Biochemist: What surface does this nanobody cover on its target, a carboxymuconolactone decarboxylase family protein from Lactobacillales? I am numbering each chain sequentially, without an antibody scheme.

Target: MLETMPSNQKHLATFLADNCFGDYFTREGLTAQERELLIVAMLASMGGADVQLKGHIRNNDRIGNKKERLIETITILLPFIGYPRTLTALTCINEILPEKNKSSEKSSGVKSRSNLKNN

Starting nanobody: QVQLVESGGGLVQAGDSLRLACAASGITFSNSAMGWFRQAPGKEREYIARISASDGKAYYADSVKGRYTISRDNAKNTAYLQMNSLKPEDTANYYCAAAVYEYEGPYLVYSLYWGQGTQVTVSS

A model of the two together, with the target as the first chain:
């Protein structure tokens, strides 16, 4: 449920809304999808921005950037930001976009074997 | 629950005009930046226009500048896109977007929401 902000704080909501659209919509050369991936990369690299990072993970999902694209995005960061920040970003991704539990999915675990056979 | 509902799409001929509307609910509309995007088959979603929350200024992609006008009516929680001099290459699914600030648990989070889209088809 959306909360109503106090009147003396609403300017931050409008500034944020205008800046985020400005970041996504006013410049040519990148799609909105590409910009959201970059924002995830930047927030993951900063550290200490997990609340904002989780919000942008949700935005990516809404715009059609699948979990696999987010994982590939933070994977390229690893040589630059190291394991702790990369694994923290992975934790945020898994928290917001949980996998179906693999331990409960074993009926036809053949998927892994099928992939091995076909490859 | 946030809901953005586009309307006004349809089949028109080149040179015609259409007016799209995006009715918003579940957000504080006056604090939300609103935008329009389009997606043709096999292409990525393309930015078209946006209108600022703070001052109501409108901005446009070069591809539609001079032909499209975005506006908002905060009393009706609705954003509009007037499309003039339509061309066959304007054929696409048109999406409304809202940039909103929302409370999630103890956290305040910036969210971007999308409507389901309305189809505009421009025949030659």
């Amino acid at each position: 449920m959306l909360e109503t902000m106090p009147s003396n704080q609403k300017h931050l909501a409008t500034f944020l809304a205008d800046n985020c659209f400005g970041d996504y919509f006013t410049r040519e050369g990148l799609t909105a999808q590409e910009r959201e991936l970059l924002i995830v990369a930047m927030l993951a690299s900063m550290g200490g921005a997990d609340v904002q990072l989780k919000g942008h993970i949700r935005n990516n999902d809404r715009i059609g950037n699948k979990k696999e694209r987010l994982i590939e995005t933070i994977t390229i960061l690893l040589p630059f930001i190291g394991y702790p920040r990369t694994l923290t970003a992975l934790t945020c991704i898994n928290e917001i976009l949980p996998e179906k539990n693999k331990s409960s999915e074993k009926s036809s675990g053949v998927k892994s074997r099928s992939n091995l056979k076909n490859n | 629950q946030v809901q953005l509902v586009e309307s006004g799409g349809g089949l028109v001929q080149a040179g015609d005009s259409l007016r799209l509307a995006c009715a918003a609910s579940g957000i504080t509309f006056s604090n939300s930046a609103m935008g329009w995007f389009r997606q043709a088959p096999g292409k990525e979603r393309e930015y078209i226009a946006r209108i600022s929350a703070s001052d109501g200024k409108a901005y446009y992609a070069d591809s539609v500048k001079g032909r499209y006008t975005i506006s908002r009516d905060n009393a009706k929680n609705t954003a509009y896109l007037q499309m003039n001099s339509l061309k066959p290459e304007d054929t696409a699914n048109y999406y409304c977007a809202a940039a909103v600030y929302e409370y999630e648990g103890p956290y305040l989070v910036y969210s971007l929401y999308w409507g389901q889209g309305t189809q505009v088809t421009v025949s030659s």

Structural biologist: It covers a mostly helical face, with hydrophobic side chains flanked by polar and charged ones. Every structure and verdict here comes from computation, and none from a binding measurement. Each variant is made from, and compared with, the best nanobody so far, which I call the template.

Biochemist: How do G35F, A53H and Y103K fare together?

Structural biologist: In the template, G35 grazes target F21, and Y103 grazes target E3. A53, in CDR2, rests on target T14 and hydrogen bonds through its backbone to D18. The variant comes out behind in the prediction, with no reliable placement on the target. Larger side chains at 35 and 53 might crowd the interface, but I cannot single out one mutation.

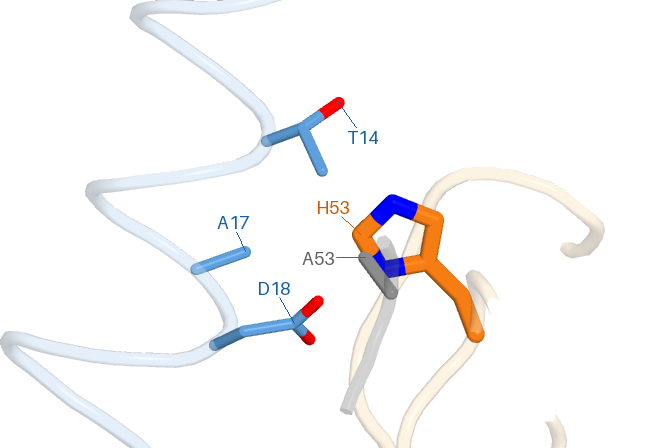
A53H near target T14, A17 and D18, with the old side chain gray, the new one orange and target residues blue. Throughout, dashed lines are the polar contacts of just the one model drawn; the text goes by what most predictions agree on, which may be fewer bonds.

Biochemist: What about A98I with Y113L, both in CDR3?

Structural biologist: A98 has no lasting contact, while Y113 lies against target R62. Predicted affinity hardly moves, so the template stays. L113 only brushes R62, and I98 still has no steady partner. Binder S52 gains a hydrogen bond to target D18, perhaps offsetting the packing lost at R62 and T14.

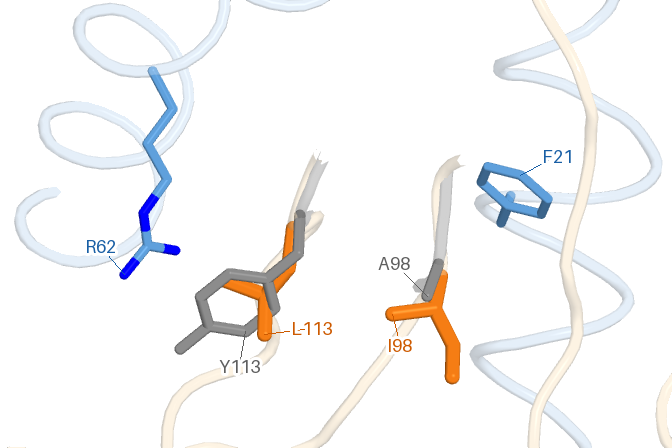
Y113L and A98I with target F21 and R62.

Biochemist: And S54G with A99E?

Structural biologist: S54 hydrogen bonds to target D18 through both backbone and side chain, and A99 sits on target F21. This pair is expected to hurt, and no dependable pose emerges. Burying a carboxylate against a phenyl ring could be costly, as could losing the serine hydroxyl.

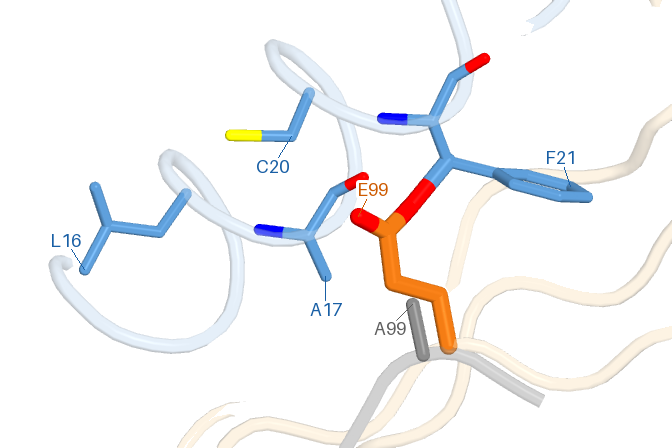
A99E beside target L16, A17, C20 and F21.

Biochemist: What happens with R50H and L112F?

Structural biologist: R50, in CDR2, lies across target G22 and T26. L112, in CDR3, meets target F21 and F25, with its backbone hydrogen bonded to N59. Predicted affinity falls. The binding geometry becomes uncertain, so I can only suggest that phenylalanine is too bulky at 112, or that histidine fits poorly at 50.

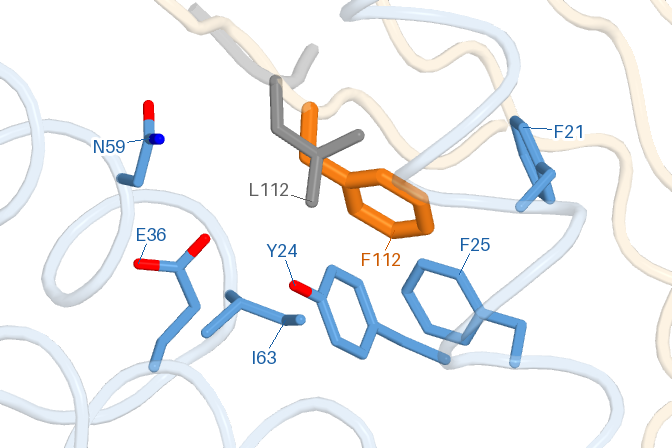
L112F among target F21, F25, E36 and N59.

Biochemist: How about Y107F and S111D?

Structural biologist: Y107 contacts target V51, and S111 skims target N59 and R62. The variant ends up behind in the prediction, without a convincing pose. An acid near an arginine sounds favorable, and I have no contacts to explain the result.

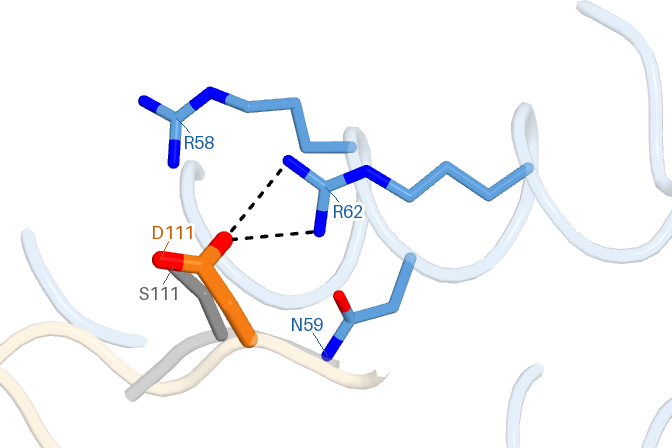
S111D near target R58, N59 and R62.

Biochemist: What do S52L, Y110F and L112D do?

Structural biologist: S52 lightly touches target D18, as Y110 does target F21, G55 and N59. L112 leans on target F21 and F25. The prediction is essentially level, and the template is kept. L52 now packs against D18, and F110 against target C20, H56 and N59. D112 keeps the backbone bond to N59 and adds a side-chain one, but approaches target E36. Repulsion between those acids may cancel the gains.

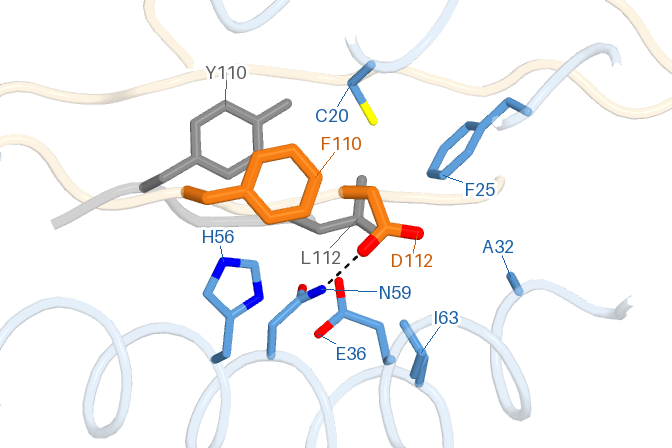
Y110F and L112D with target C20, F25, E36, H56 and N59.

Biochemist: And T28G with S111L?

Structural biologist: Both original residues make only glancing contact, T28 with target L2 and S111 with target N59 and R62. Predicted affinity drops, and the nanobody has no clear placement. Leucine may suit that polar patch poorly, or glycine may loosen CDR1.

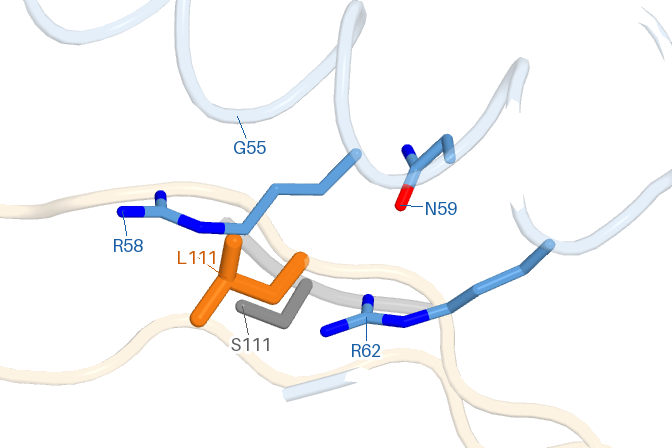
S111L beside target G55, R58, N59 and R62.

Biochemist: Where does G35Y with Y107M land?

Structural biologist: G35 is just within reach of target F21, and Y107 rests on target V51. The pair lands behind in the prediction, with no trustworthy pose. Both aromatic replacements at 35 accompany a setback, suggesting limited room, though neither comes alone.

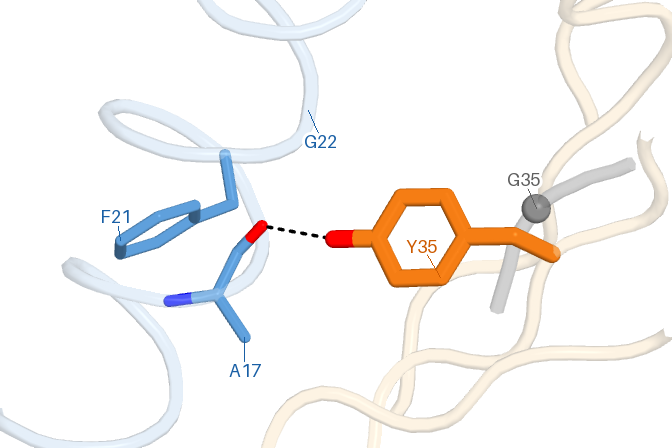
G35Y near target A17, F21 and G22.

Biochemist: What about S54I, Y110L and Y113K?

Structural biologist: S54 bonds to target D18, Y110 grazes target F21, G55 and N59, and Y113 lies on target R62. Together the mutations are expected to hurt, and the complex is left unresolved. Isoleucine cannot replace the hydroxyl's hydrogen bond, and lysine would bring a positive charge toward R62; either could contribute.

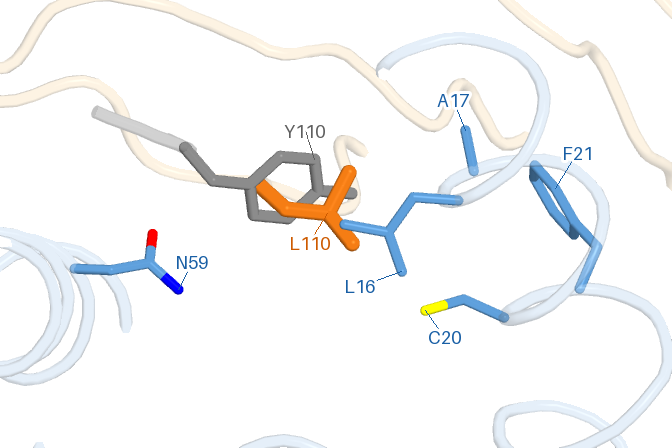
Y110L among target L16, C20, F21 and N59.

Biochemist: And the neighboring pair S111R and L112S?

Structural biologist: S111 sits at the edge of target N59 and R62, while L112 covers target F21 and F25. Affinity falls in the prediction, again with no settled pose. Plausibly the arginine is repelled by target R58 and R62, while serine gives up hydrophobic contact.

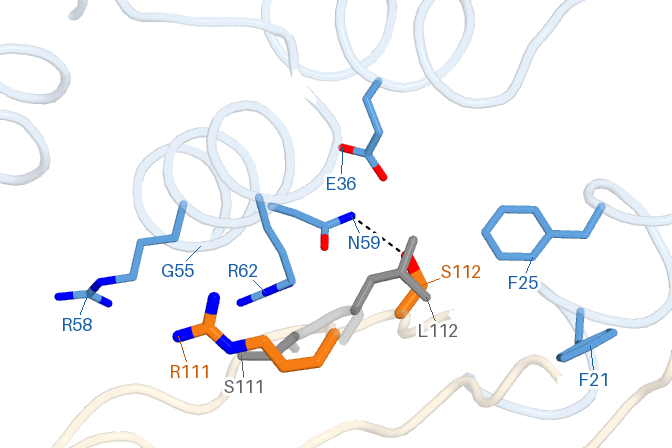
L112S and S111R with target F21, F25, R58 and R62.

Biochemist: What does Y101G do on its own?

Structural biologist: Y101, in CDR3, presses against target A13 and L16. The variant comes out ahead in the prediction and becomes the template. G101 only skims the surface, and binder E102 loses its contact with target L2. However, binder Y103 gains a hydrogen bond to target Q9, and binder L108 settles onto target L12 and A13. Removing the ring probably lets the loop rearrange so that other residues fit the helix better.

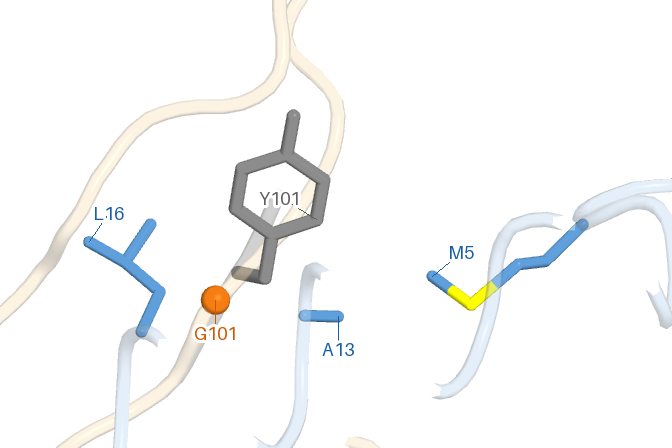
Y101G beside target M5, A13 and L16.

Biochemist: How do A53T and L112V fare on that template?

Structural biologist: A53 touches target T14, and L112 touches target F21 and F25; their backbones bond to target D18 and N59, respectively. Predicted affinity rises, and both mutations are carried forward. The backbone bonds survive, T53 packs against D18 instead of T14, and V112 gives up the phenylalanine contacts. Binder Y110 gains a hydrogen bond to the F21 backbone, binder R50 gains one to target T26, and binder L108 reaches target L16. The smaller valine may let its neighbors seat better, but its effect cannot be separated from threonine's.

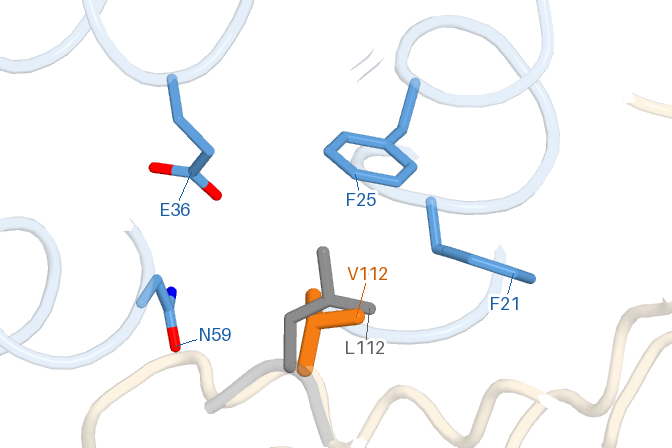
L112V among target F21, F25, E36 and N59.

Biochemist: What about Y110R with S111E?

Structural biologist: Y110 now nestles among target L16, C20, F21 and H56, hydrogen bonding to the F21 backbone and, through its own backbone, to N59. S111 still only brushes target N59 and R62. The prediction is about even, so neither mutation is adopted. E111 forms salt bridges with target R58 and R62, while R110 keeps L16, C20 and N59 but loses F21 and H56. Binder R50 also loses some of its hold on target G22 and T26. Gains and losses seem to balance.

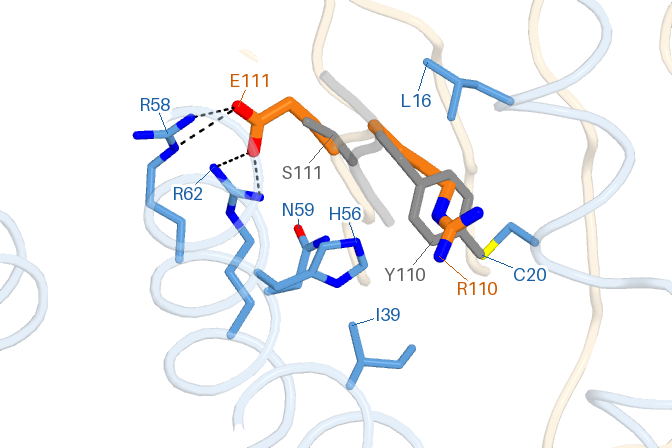
Y110R and S111E with target L16, C20, R58, N59 and R62.

Biochemist: And R50S, Y107Q and Y110R together?

Structural biologist: R50 has a salt bridge to target D23 and hydrogen bonds to T26 and the G22 backbone. Y107 rests on target V51, and Y110 fills the site around target C20 and F21. This variant comes out far behind in the prediction. S50 trades its polar network for contact with F21, and binder Y59 moves onto G22 and T26. Q107 still touches V51, R110 loses F21 but bonds to the target L16 backbone, and binder W114 leaves target F25. Shedding the aromatic rings along with a salt bridge may be too much, though the blame cannot be apportioned.

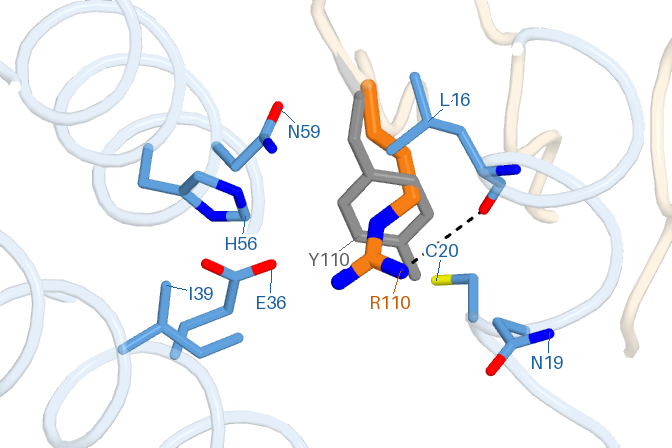
Y110R among target L16, C20, E36, H56 and N59.

Biochemist: What does S111E do alone?

Structural biologist: The serine makes only faint contact with target N59 and R62. Replacing it is expected to hurt. Yet E111 bridges to target R58 and R62, binder V112 adds a backbone bond to R62, and binder T53 swaps packing on target D18 for a hydrogen bond. These contacts do not explain the decline, although salt bridges do not always repay the cost of stripping water from their charges.

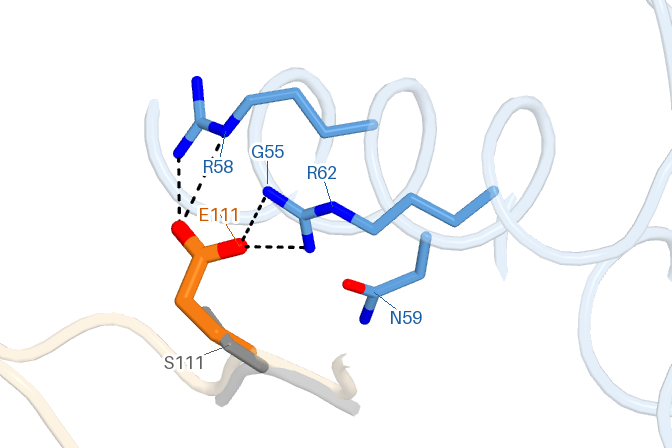
S111E beside target G55, R58, N59 and R62.

Biochemist: How about I27N and Y110T?

Structural biologist: I27 has no steady partner, whereas Y110 engages target L16, C20, F21, H56 and N59. Predicted affinity falls. T110 retains only the backbone bond to N59, binder F37 and W114 come off target F25, and binder R50 loses its hydrogen bond to target T26. Threonine is probably too short to fill the site, though I27N could also matter.

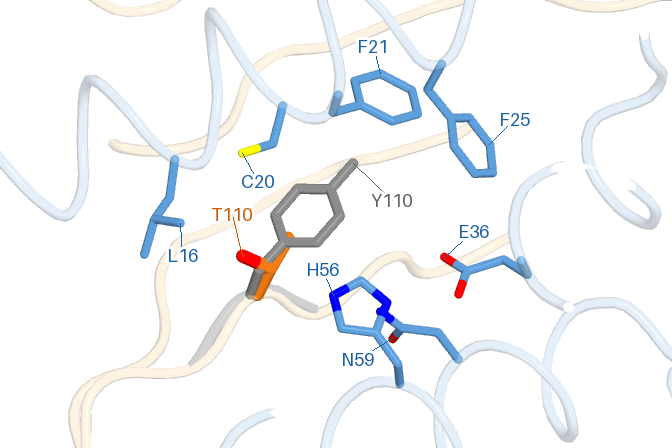
Y110T among target L16, C20, F21, H56 and N59.

Biochemist: What happens with R50S, Y110R and S111E?

Structural biologist: In the template, R50 holds target G22, D23 and T26, Y110 occupies the site by target C20, and S111 grazes target N59 and R62. The combination comes out ahead in the prediction and becomes the template. S50 touches target F21, R110 lies along target L16 and C20, and E111 pairs with target R58 and R62. Binder Y59 moves onto G22 and D23, and binder Y47 onto target F25, although binder A97, Y103 and W114 lose contacts.

Since Y110R with S111E is level, R50S is what tips this background. Perhaps the short serine makes room for the neighboring tyrosines. That is no general rule, because the far poorer variant with Y107Q and without S111E also carries it.

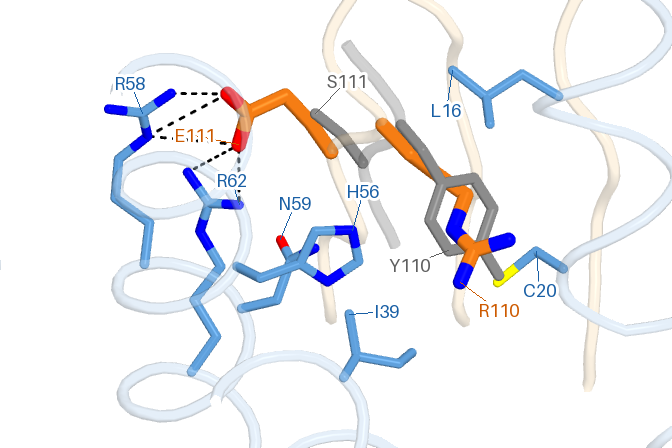
Y110R and S111E near target L16, C20, H56, R58 and R62.

Biochemist: And N31V with E104V?

Structural biologist: N31, in CDR1, hydrogen bonds to target T14. E104, in CDR3, touches target V51 and forms a salt bridge with R58. Predicted affinity falls sharply, and no credible pose remains. Valine can make neither polar interaction, which likely matters, though I cannot say which loss weighs more.

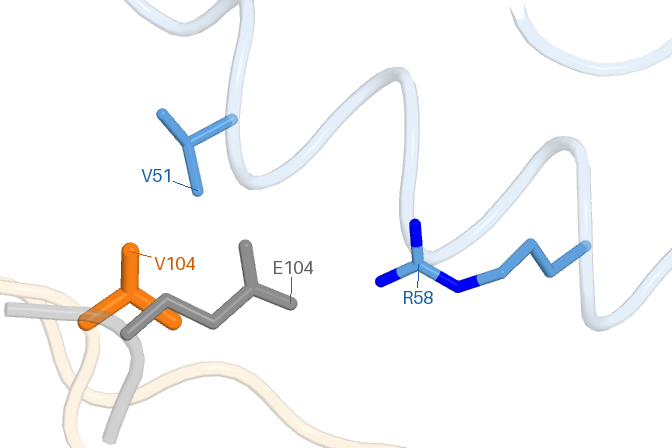
E104V, laid onto the template's pose, beside target V51 and R58.

Biochemist: Which design is best overall?

Structural biologist: The one carrying R50S, A53T, Y101G, Y110R, S111E and L112V. It is far ahead of the start in the prediction, with moderate confidence in its modelled interface.

Its sequence: QVQLVESGGGLVQAGDSLRLACAASGITFSNSAMGWFRQAPGKEREYIASISTSDGKAYYADSVKGRYTISRDNAKNTAYLQMNSLKPEDTANYYCAAAVGEYEGPYLVREVYWGQGTQVTVSS

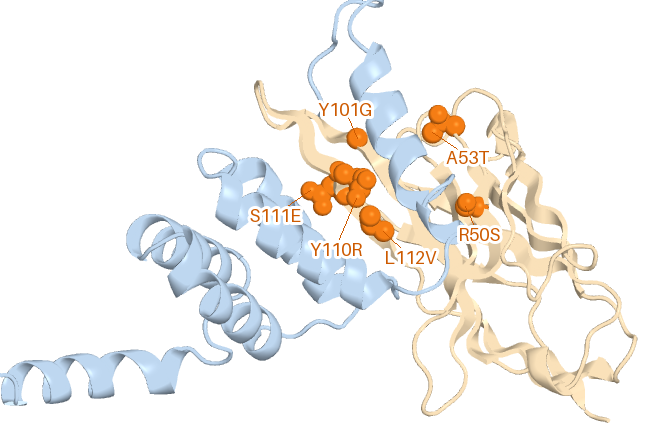
The whole final complex, with the target pale blue, the binder pale orange and side chains that differ from the start as orange spheres.

Biochemist: So what does this target want from a binder?

Structural biologist: The predictions favor covering target F21 and F25 with the binder's aromatic F37 and Y47, surrounded by small residues at 33, 35 and 99. In CDR3 they favor glycine at 101, with L108 against the target helix and Y107 on target V51. Position 110 appears to need a side chain long enough to reach target C20, while compact valine suits 112; both backbones bond to target N59.

Around that core, they favor polar partners: binder N31 for target T14, T53 for target D18, and E104 for target R58. Glutamate at 111 pairs with the target's arginines, but comes out ahead only alongside S50 and R110.

Variants tend to fall behind with aromatics at 35, an acid at 99, a short residue at 110, replacement of S54, or valines at 31 and 104. Those cautions all come from combined mutations, so each is tentative.